A binder for this Rrf2 family transcriptional regulator from Spirochaetota faces a mixed surface. Aromatic and aliphatic side chains offer something to bury, but neighbouring polar groups need either water or a new partner. All structures and binding outcomes here are computed predictions, with nothing measured in an assay.

Target sequence: MFSVSARTQYAIRAMSCLATRQDRSATSAELAQAESIPPKYLEGIMSNLTARGLIESERGKNGGYRMAKDPAAITMLEIVEAVDGKIKPVTCVDAAGACALGGNCHPRKFWVGLKQTIDAYLAESTLKDVSEG

Starting binder, with three helices: DDEKIDEAVNFLASLYSLEGNPKKFKKKVKKILKKVVKDAKKNGYDVKFFKKMAKKIWKKFKKKVKKMEKQQ

Folding the sequences together gives this model.
């Protein structure tokens, strides 16, 4: 599965917007307007980011959001996983059981390896790098 | 296989549109694909198959990115 969801793309844009503001805070309306994010996606996205401890809600329903961590301490991988969840390694099980070791699953091994390499790249990139780059 | 290749190319291209430096991003994608092949050799996987897959992705990725650059 190699698709970045629309929710994840909006999450990255919202987080980048927060990270570049002088006070590192904004209301939902400000984020939606600044980044052209459909409001229907934003509430759920910000809830996921809050649950992961990446942002804080300042006043609940009425409030804005602010950064809970320094953008230099937030990896792009953390943002992706907060919104889309982790992609678990594929377990290959067949009648012989030996296929669980991946002998005849070469196409799957390629895709798993690619995903792992991309995850490592995302883990090396911080929100600060993306926001200021 | 071709559908998964297209999905990977589209994903990589979507990251290109989010990056602030397109030239550096293209170099990183090339390095990512090379690392996948290198790891296949270390793990005793079918290196020829991995090289073939990586080459297909790289060719399609470069084409897609070039079209995006020309439209700017």
């Amino acid at each position: 599965m190699f698709s970045v969801s629309a929710r994840t793309q909006y999450a990255i844009r919202a987080m980048s917007c927060l990270a570049t503001r002088q006070d590192r805070s904004a209301t939902s309306a400000e984020l939606a307007q600044a980044e052209s994010i459909p409001p229907k996606y934003l509430e759920g996205i910000m809830s996921n980011l809050t649950a992961r401890g990446l942002i804080e809600s300042e006043r609940g329903k009425n409030g804005g959001y602010r950064m809970a961590k320094d953008p230099a301490a937030i990896t792009m991988l953390e943002i992706v996983e907060a919104v889309d969840g982790k992609i678990k390694p594929v377990t290959c099980v067949d009648a012989a059981g030996a296929c669980a070791l991946g002998g005849n699953c070469h196409p799957r091994k390629f895709w798993v390896g690619l995903k792992q390499t991309i995850d490592a790249y995302l883990a090396e990139s911080t929100l600060k790098d993306v926001s200021e780059g | 296989d071709d559908e998964k290749i297209d999905e990977a190319v589209n994903f990589l291209a979507s990251l290109y549109s989010l990056e602030g430096n397109p030239k550096k991003f293209k170099k990183k994608v090339k390095k990512i694909l090379k690392k996948v092949v290198k790891d296949a050799k270390k793990n005793g996987y079918d290196v020829k198959f991995f090289k073939k897959m990586a080459k297909k992705i790289w060719k399609k990725f470069k084409k897609k990115v070039k079209k995006m650059e020309k439209q700017q």

Each mutant is made from, and compared with, the baseline: the best design so far. Edits always refer to binder residues.

## Mutant 1

Would Glu7Lys + Phe50Leu outcompete the baseline for the target?

Result: No, it is predicted to lose. In the baseline, Phe50 in helix 3 rests against target Lys109 and Phe110, while Glu7 in helix 1 grazes target Phe2. The mutant cannot be placed reliably, so lost aromatic packing is only a possible cause.

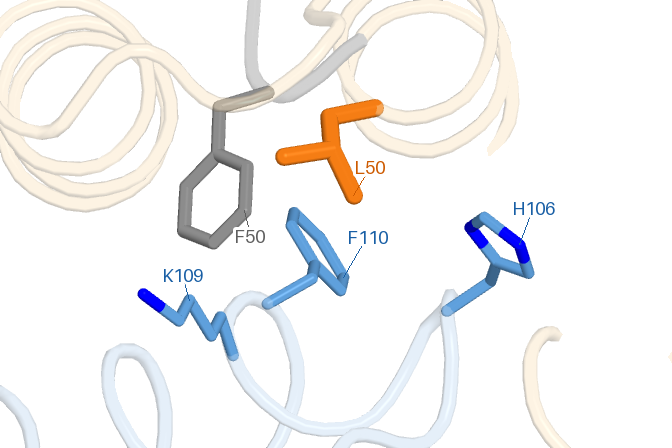
Phe50Leu beside target Lys109 and Phe110, with the old side chain gray, the new one orange and target residues blue. Dashes in these pictures mark polar contacts in a single prediction; the description keeps to bonds found in a majority of the models.

## Mutant 2

How does Lys4Glu + Phe11His compare with the baseline?

Result: It is predicted to roughly match the baseline, which stays. In helix 1, Glu4 keeps lysine's contact with target Trp111 and adds a hydrogen bond to it. His11 retains target Val4 and Ile118 and also reaches Phe2 and Ser3. The extra contacts bring no evident gain.

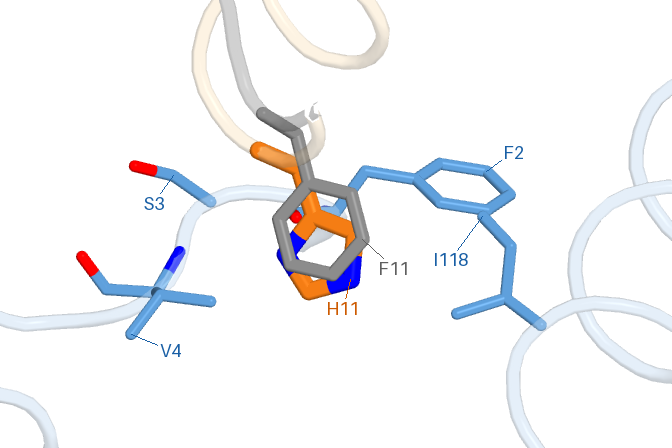
Phe11His among target Phe2, Ser3, Val4 and Ile118.

## Mutant 3

True or false: Leu18Tyr + Ile32Glu weakens binding?

Result: True, predicted binding weakens. Leu18 in helix 1 originally meets target Ile12, and Ile32 in helix 2 lies against target Thr117 and Tyr121. The mutant's placement is uncertain, but burying glutamate's charge could be costly.

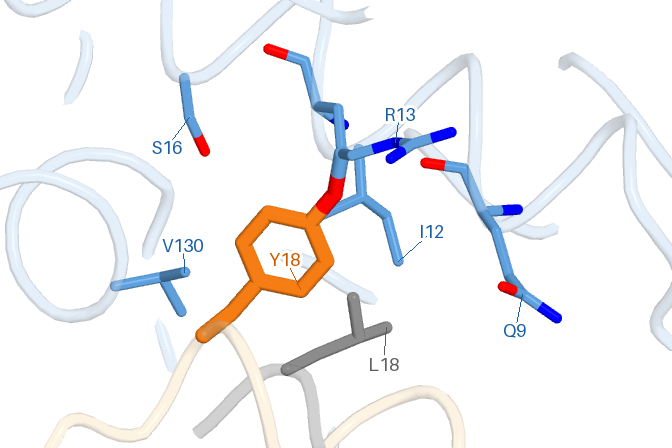
Leu18Tyr near target Gln9, Ile12 and Arg13.

## Mutant 4

After Ala8Leu + Ile32Lys, does binding go down?

Result: Yes, modelled binding falls, and no dependable pose emerges. Leucine may crowd the spot where Ala8 in helix 1 meets target Trp111, or lysine may poorly replace Ile32 against target Thr117 and Tyr121.

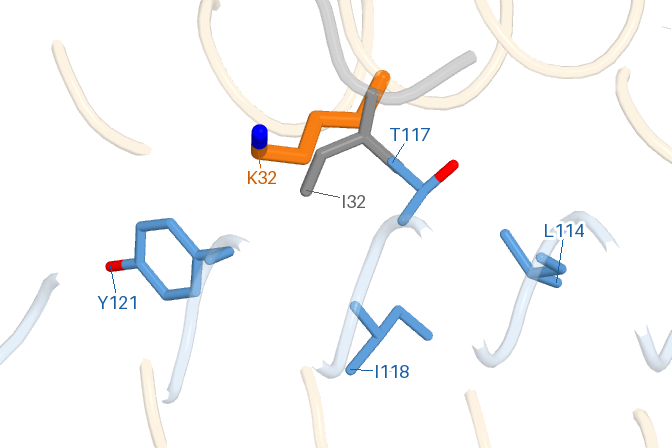
Ile32Lys beside target Thr117 and Tyr121.

## Mutant 5

Does Leu12Arg + Ile32Trp loosen the binder's hold?

Result: Yes, the predicted hold is far weaker. Leu12 in helix 1 originally touches target Ile118, near Ile32's partners. The new contacts are uncertain; charge at a nonpolar contact and an oversized ring are both plausible problems.

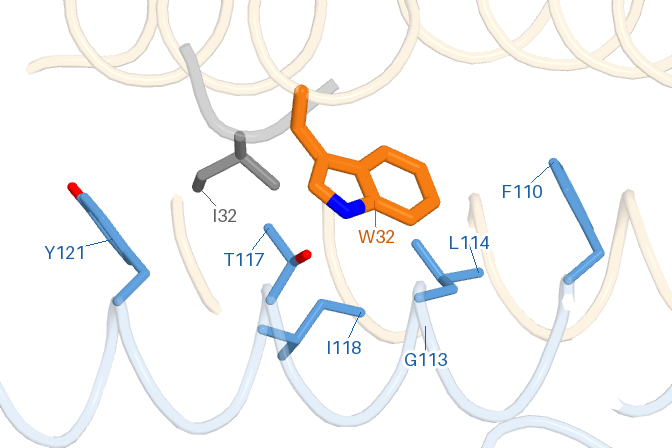
Ile32Trp near target Thr117, Ile118 and Tyr121.

## Mutant 6

Would Glu19Met + Gly20Ala outcompete the baseline?

Result: Yes, it is expected to, and it becomes the baseline. Loop position 19 trades a hydrogen bond to target Tyr121 for nonpolar packing against Val130. Where Gly20 only brushes target Gly133, Ala20 lies against Ser131 and Glu132 and forms a backbone-to-backbone hydrogen bond with Val130. Together, the edits may settle the loop along the target's C-terminal end.

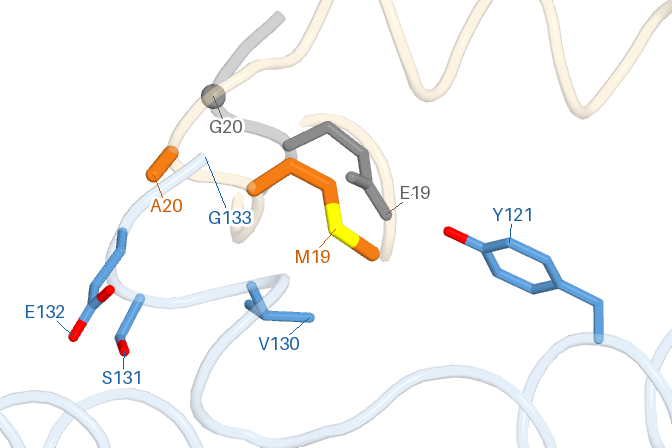
Glu19Met + Gly20Ala with target Tyr121 and Val130 through Gly133.

## Mutant 7

How does Leu12Tyr + Leu18Phe fare against the baseline?

Result: It is predicted to underperform. Tyr12 makes fuller contact with target Ile118 than leucine now does. Phe18 keeps target Ile12 and Arg13 but loses Gln9, which Leu18 reaches in this baseline. A ring may fit poorly at position 18, consistent with mutant 3.

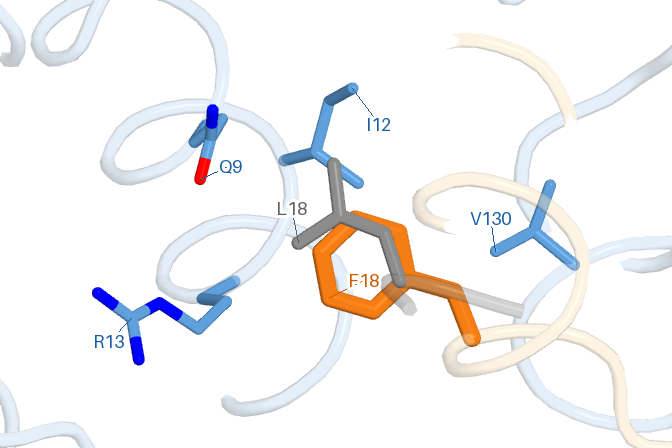
Leu18Phe near target Gln9, Ile12 and Arg13.

## Mutant 8

True or false: Leu18Val + Lys28Gln makes a weaker binder?

Result: False, predicted binding strengthens, and both edits carry forward. Val18 keeps target Ile12 while giving up Gln9 and Arg13 in this model. Gln28 in helix 2 rests on target Tyr121, as lysine does. These contacts do not explain the gain.

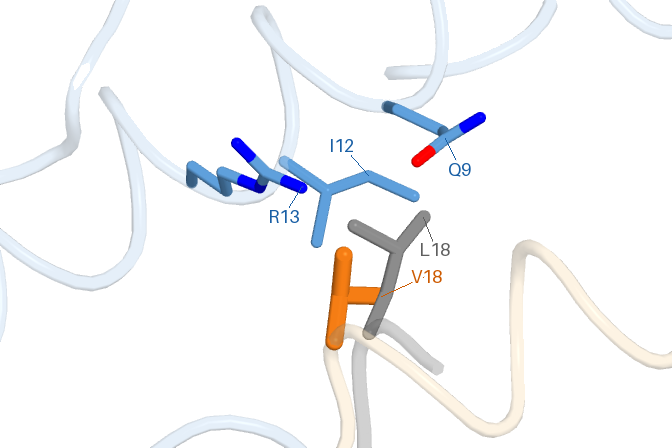
Leu18Val with target Gln9, Ile12 and Arg13.

## Mutant 9

Does binding drop after Met19Trp + Phe50Met?

Result: Yes, computed binding drops. Trp19 keeps target Val130 and adds Met76 and Tyr121, while Met50 retains target Lys109 and Phe110. Binder Ala8 gains target Trp111, but binder Ser14 loses its hydrogen bond to target Gln9. The bulky indole may shift the binder, or methionine may pack less well than a ring at position 50.

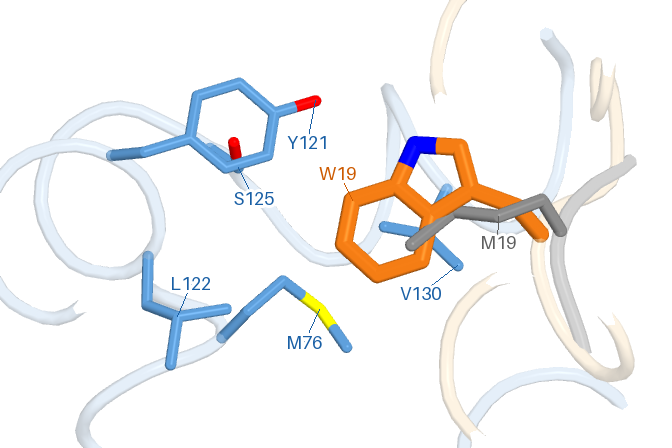
Met19Trp among target Met76, Tyr121 and Val130.

## Mutant 10

Does Asp1Gly + Val18Ile + Val36Ile reduce the binder's grip?

Result: Yes, the modelled grip is reduced. Position 1 stays marginal, and Ile18 adds target Val130 to Ile12. In helix 2, Ile36 keeps target Phe110 and Leu114 but exchanges Thr117 for Gly113. Binder Ser14 again loses its bond to target Gln9, suggesting that modest added bulk can disturb the fit.

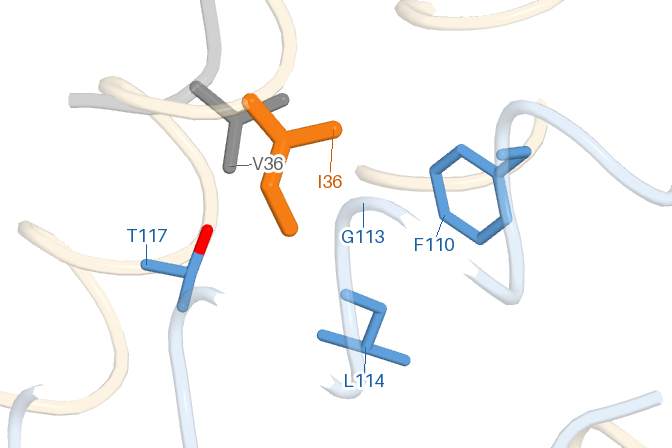
Val36Ile with target Phe110, Gly113, Leu114 and Thr117.

## Mutant 11

Would Lys27Arg + Tyr45Asp beat the baseline to the target?

Result: Plausibly not; they look evenly matched in prediction, so the baseline stays. Loop position 45 replaces packing against target Lys109 with a salt bridge, perhaps an even trade. Position 27 in helix 2 makes no lasting contact either way.

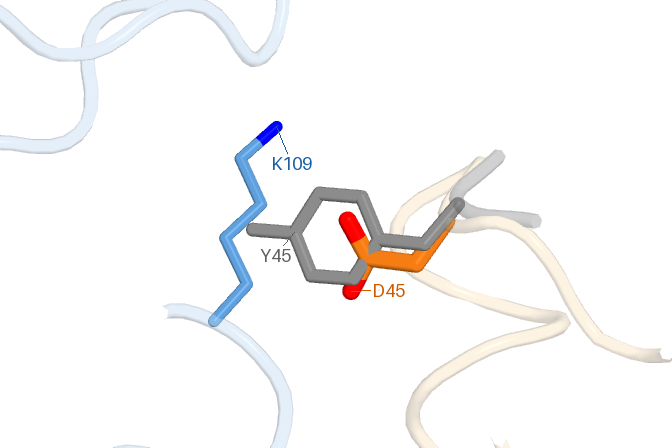
Tyr45Asp beside target Lys109.

## Mutant 12

How does Asp1Ser + Lys62Met affect the binder?

Result: It is predicted to outperform the baseline and replaces it. At the N-terminus, Asp1 skims target Pro107 and Trp111, and Ser1 skims only Trp111. Neither side chain at position 62 in helix 3 steadily touches the target. The contacts leave this improvement unexplained.

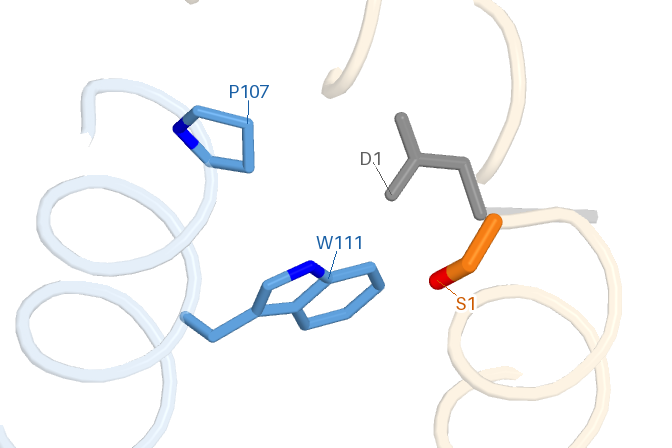
Asp1Ser near target Pro107 and Trp111.

## Mutant 13

True or false: Leu12Phe + Ser14Asp + Tyr45Asp weakens binding?

Result: False, computed binding is stronger, making this the baseline. Phe12 turns a glancing contact with target Ile118 into packing. Asp14 in helix 1 preserves the hydrogen bond to target Gln9 and adds Val4, while Asp45 forms the salt bridge with target Lys109. Binder Phe11 also gains target Ser3 and Ile118, and binder Leu15 gains target Val4. Given mutant 11's tie, the helix 1 edits seem the likelier contributors, though neither is isolated.

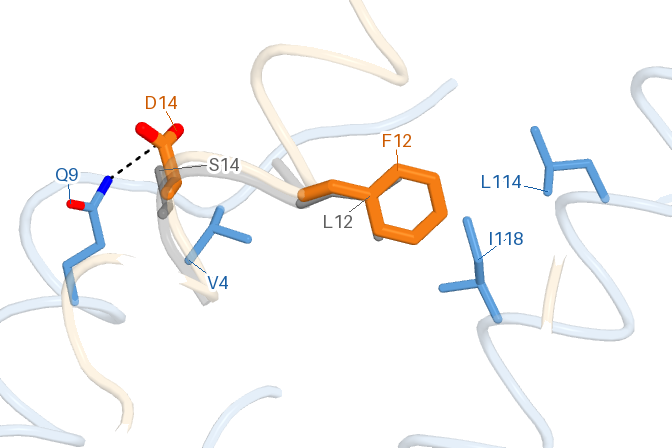
Leu12Phe + Ser14Asp with target Val4, Gln9, Leu114 and Ile118.

## Mutant 14

After Lys4Pro + Glu7Ala, does binding decline?

Result: Yes, it is expected to decline. Glu7 now hydrogen-bonds to the backbone of target Met1 and leans on Phe2; Ala7 merely packs against Met1. Pro4 keeps target Trp111 and adds Val90, and binder Ala8 and Phe11 gain target Trp111 and Ile87, respectively. The lost bond, or proline straining helix 1, may outweigh these additions.

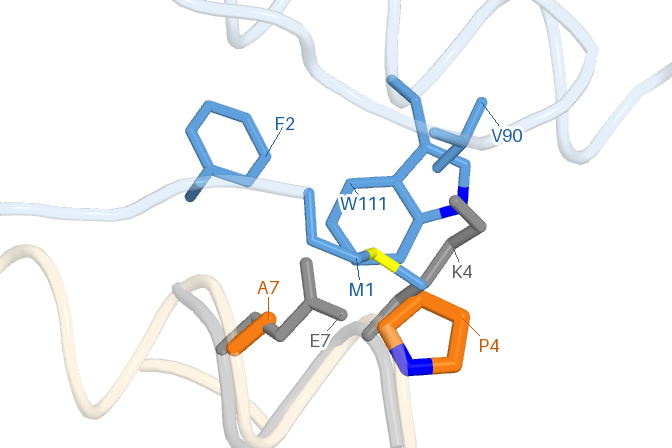
Lys4Pro + Glu7Ala with target Met1, Phe2, Val90 and Trp111.

## Mutant 15

Does Ala8Thr + Phe50Asp lessen the hold on the target?

Result: Yes, the predicted hold lessens. Thr8 keeps target Phe2 and adds Leu114. Asp50 retains target Phe110 and hydrogen-bonds to His106 but leaves Lys109. Binder Phe49 gains target Phe110, while binder Asp46 and Met53 lose target His106 and Trp111, respectively. A carboxylate probably suits this aromatic patch poorly.

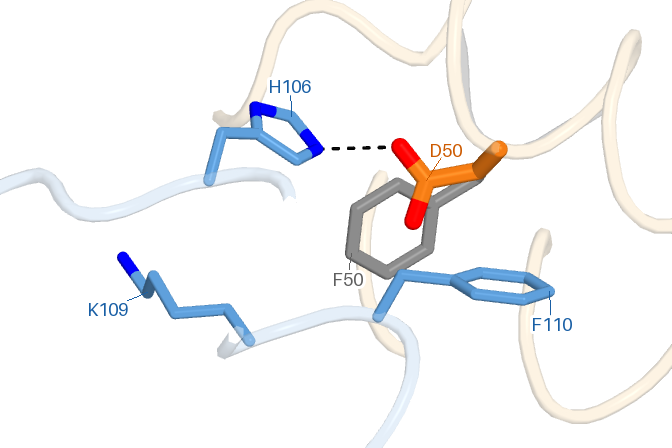
Phe50Asp among target His106, Lys109 and Phe110.

## Mutant 16

Would Met19Arg + Gln28Phe outcompete the baseline?

Result: No, it is predicted to lose by a wide margin. Positions 19 and 28 still meet target Val130 and Tyr121, but binder Glu7, Ala20 and Phe25 lose packing against target Phe2, Glu132 and Tyr121, respectively. Charge beside valine may unsettle the loop, or the new ring may displace binder Phe25.

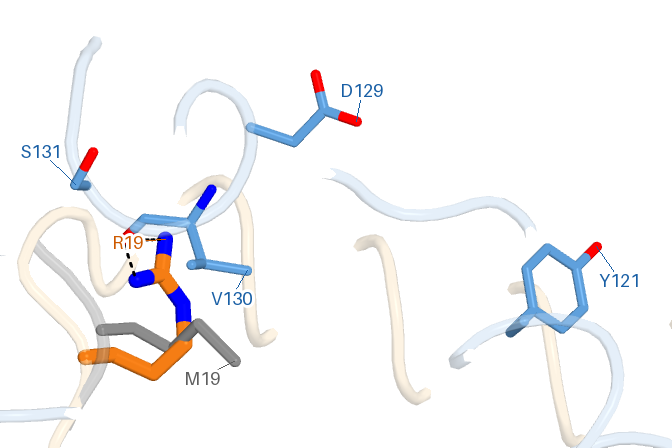
Met19Arg near target Tyr121, Asp129 and Val130.

## Mutant 17

How does Glu7Asp + Ser17Ile measure up to the baseline?

Result: It is predicted to fall short. Asp7 loses the bond to target Met1 and scarcely reaches Phe2, which binder Ala8 also loses. In helix 1, Ile17 gives up serine's faint contact with target Gln9. Aspartate keeps the charge but may be too short.

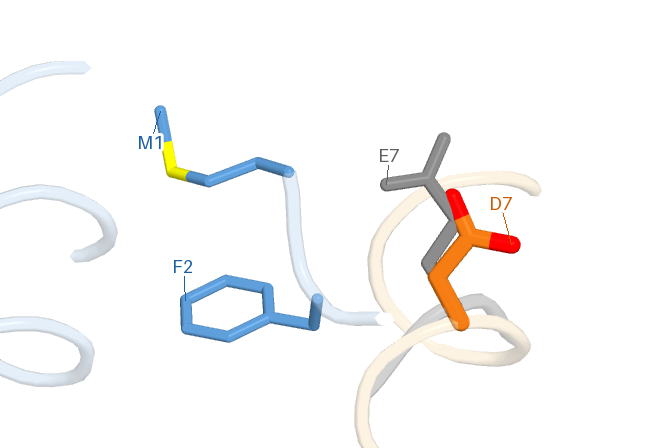
Glu7Asp beside target Met1 and Phe2.

## What the target wants

The best design is mutant 13, predicted to bind far better than the start, with a confidently modelled interface. It carries Asp1Ser + Leu12Phe + Ser14Asp + Leu18Val + Glu19Met + Gly20Ala + Lys28Gln + Tyr45Asp + Lys62Met.

Final sequence: SDEKIDEAVNFFADLYSVMANPKKFKKQVKKILKKVVKDAKKNGDDVKFFKKMAKKIWKKFMKKVKKMEKQQ

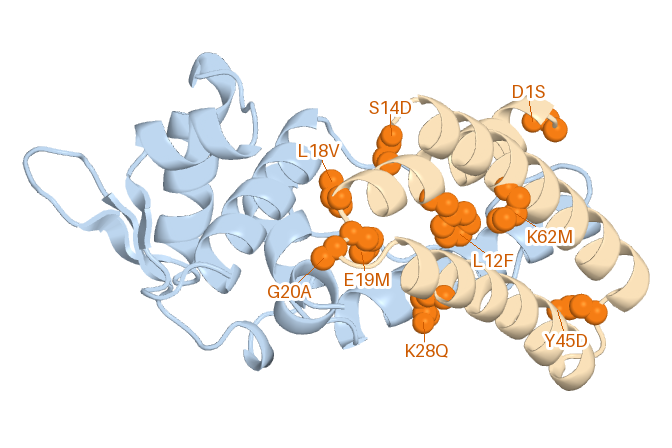
The final complex, with the target pale blue, the binder pale orange and side chains that differ from the start as orange spheres.

Because edits always come in groups, individual preferences remain inferences. The predictions favor a nonpolar core: binder Phe11 and Phe12 against target Ile118, binder Ile32 against target Thr117 and Tyr121, and binder Val36, Phe50, Met53 and Ile57 around target Phe110. They also favor compact Val18 beside target Ile12, and flexible, nonpolar Met19 with small Ala20 along target Val130.

Around this core, they favor acidic side chains that reach a partner: binder Glu7 to the target's Met1 backbone, Asp14 to target Gln9 and, apparently optionally, Asp45 to target Lys109. They disfavor charge or great bulk at binder positions 19 and 32, rings at 18, and replacing Glu7 or Phe50, and they do not reliably reward extra contacts alone.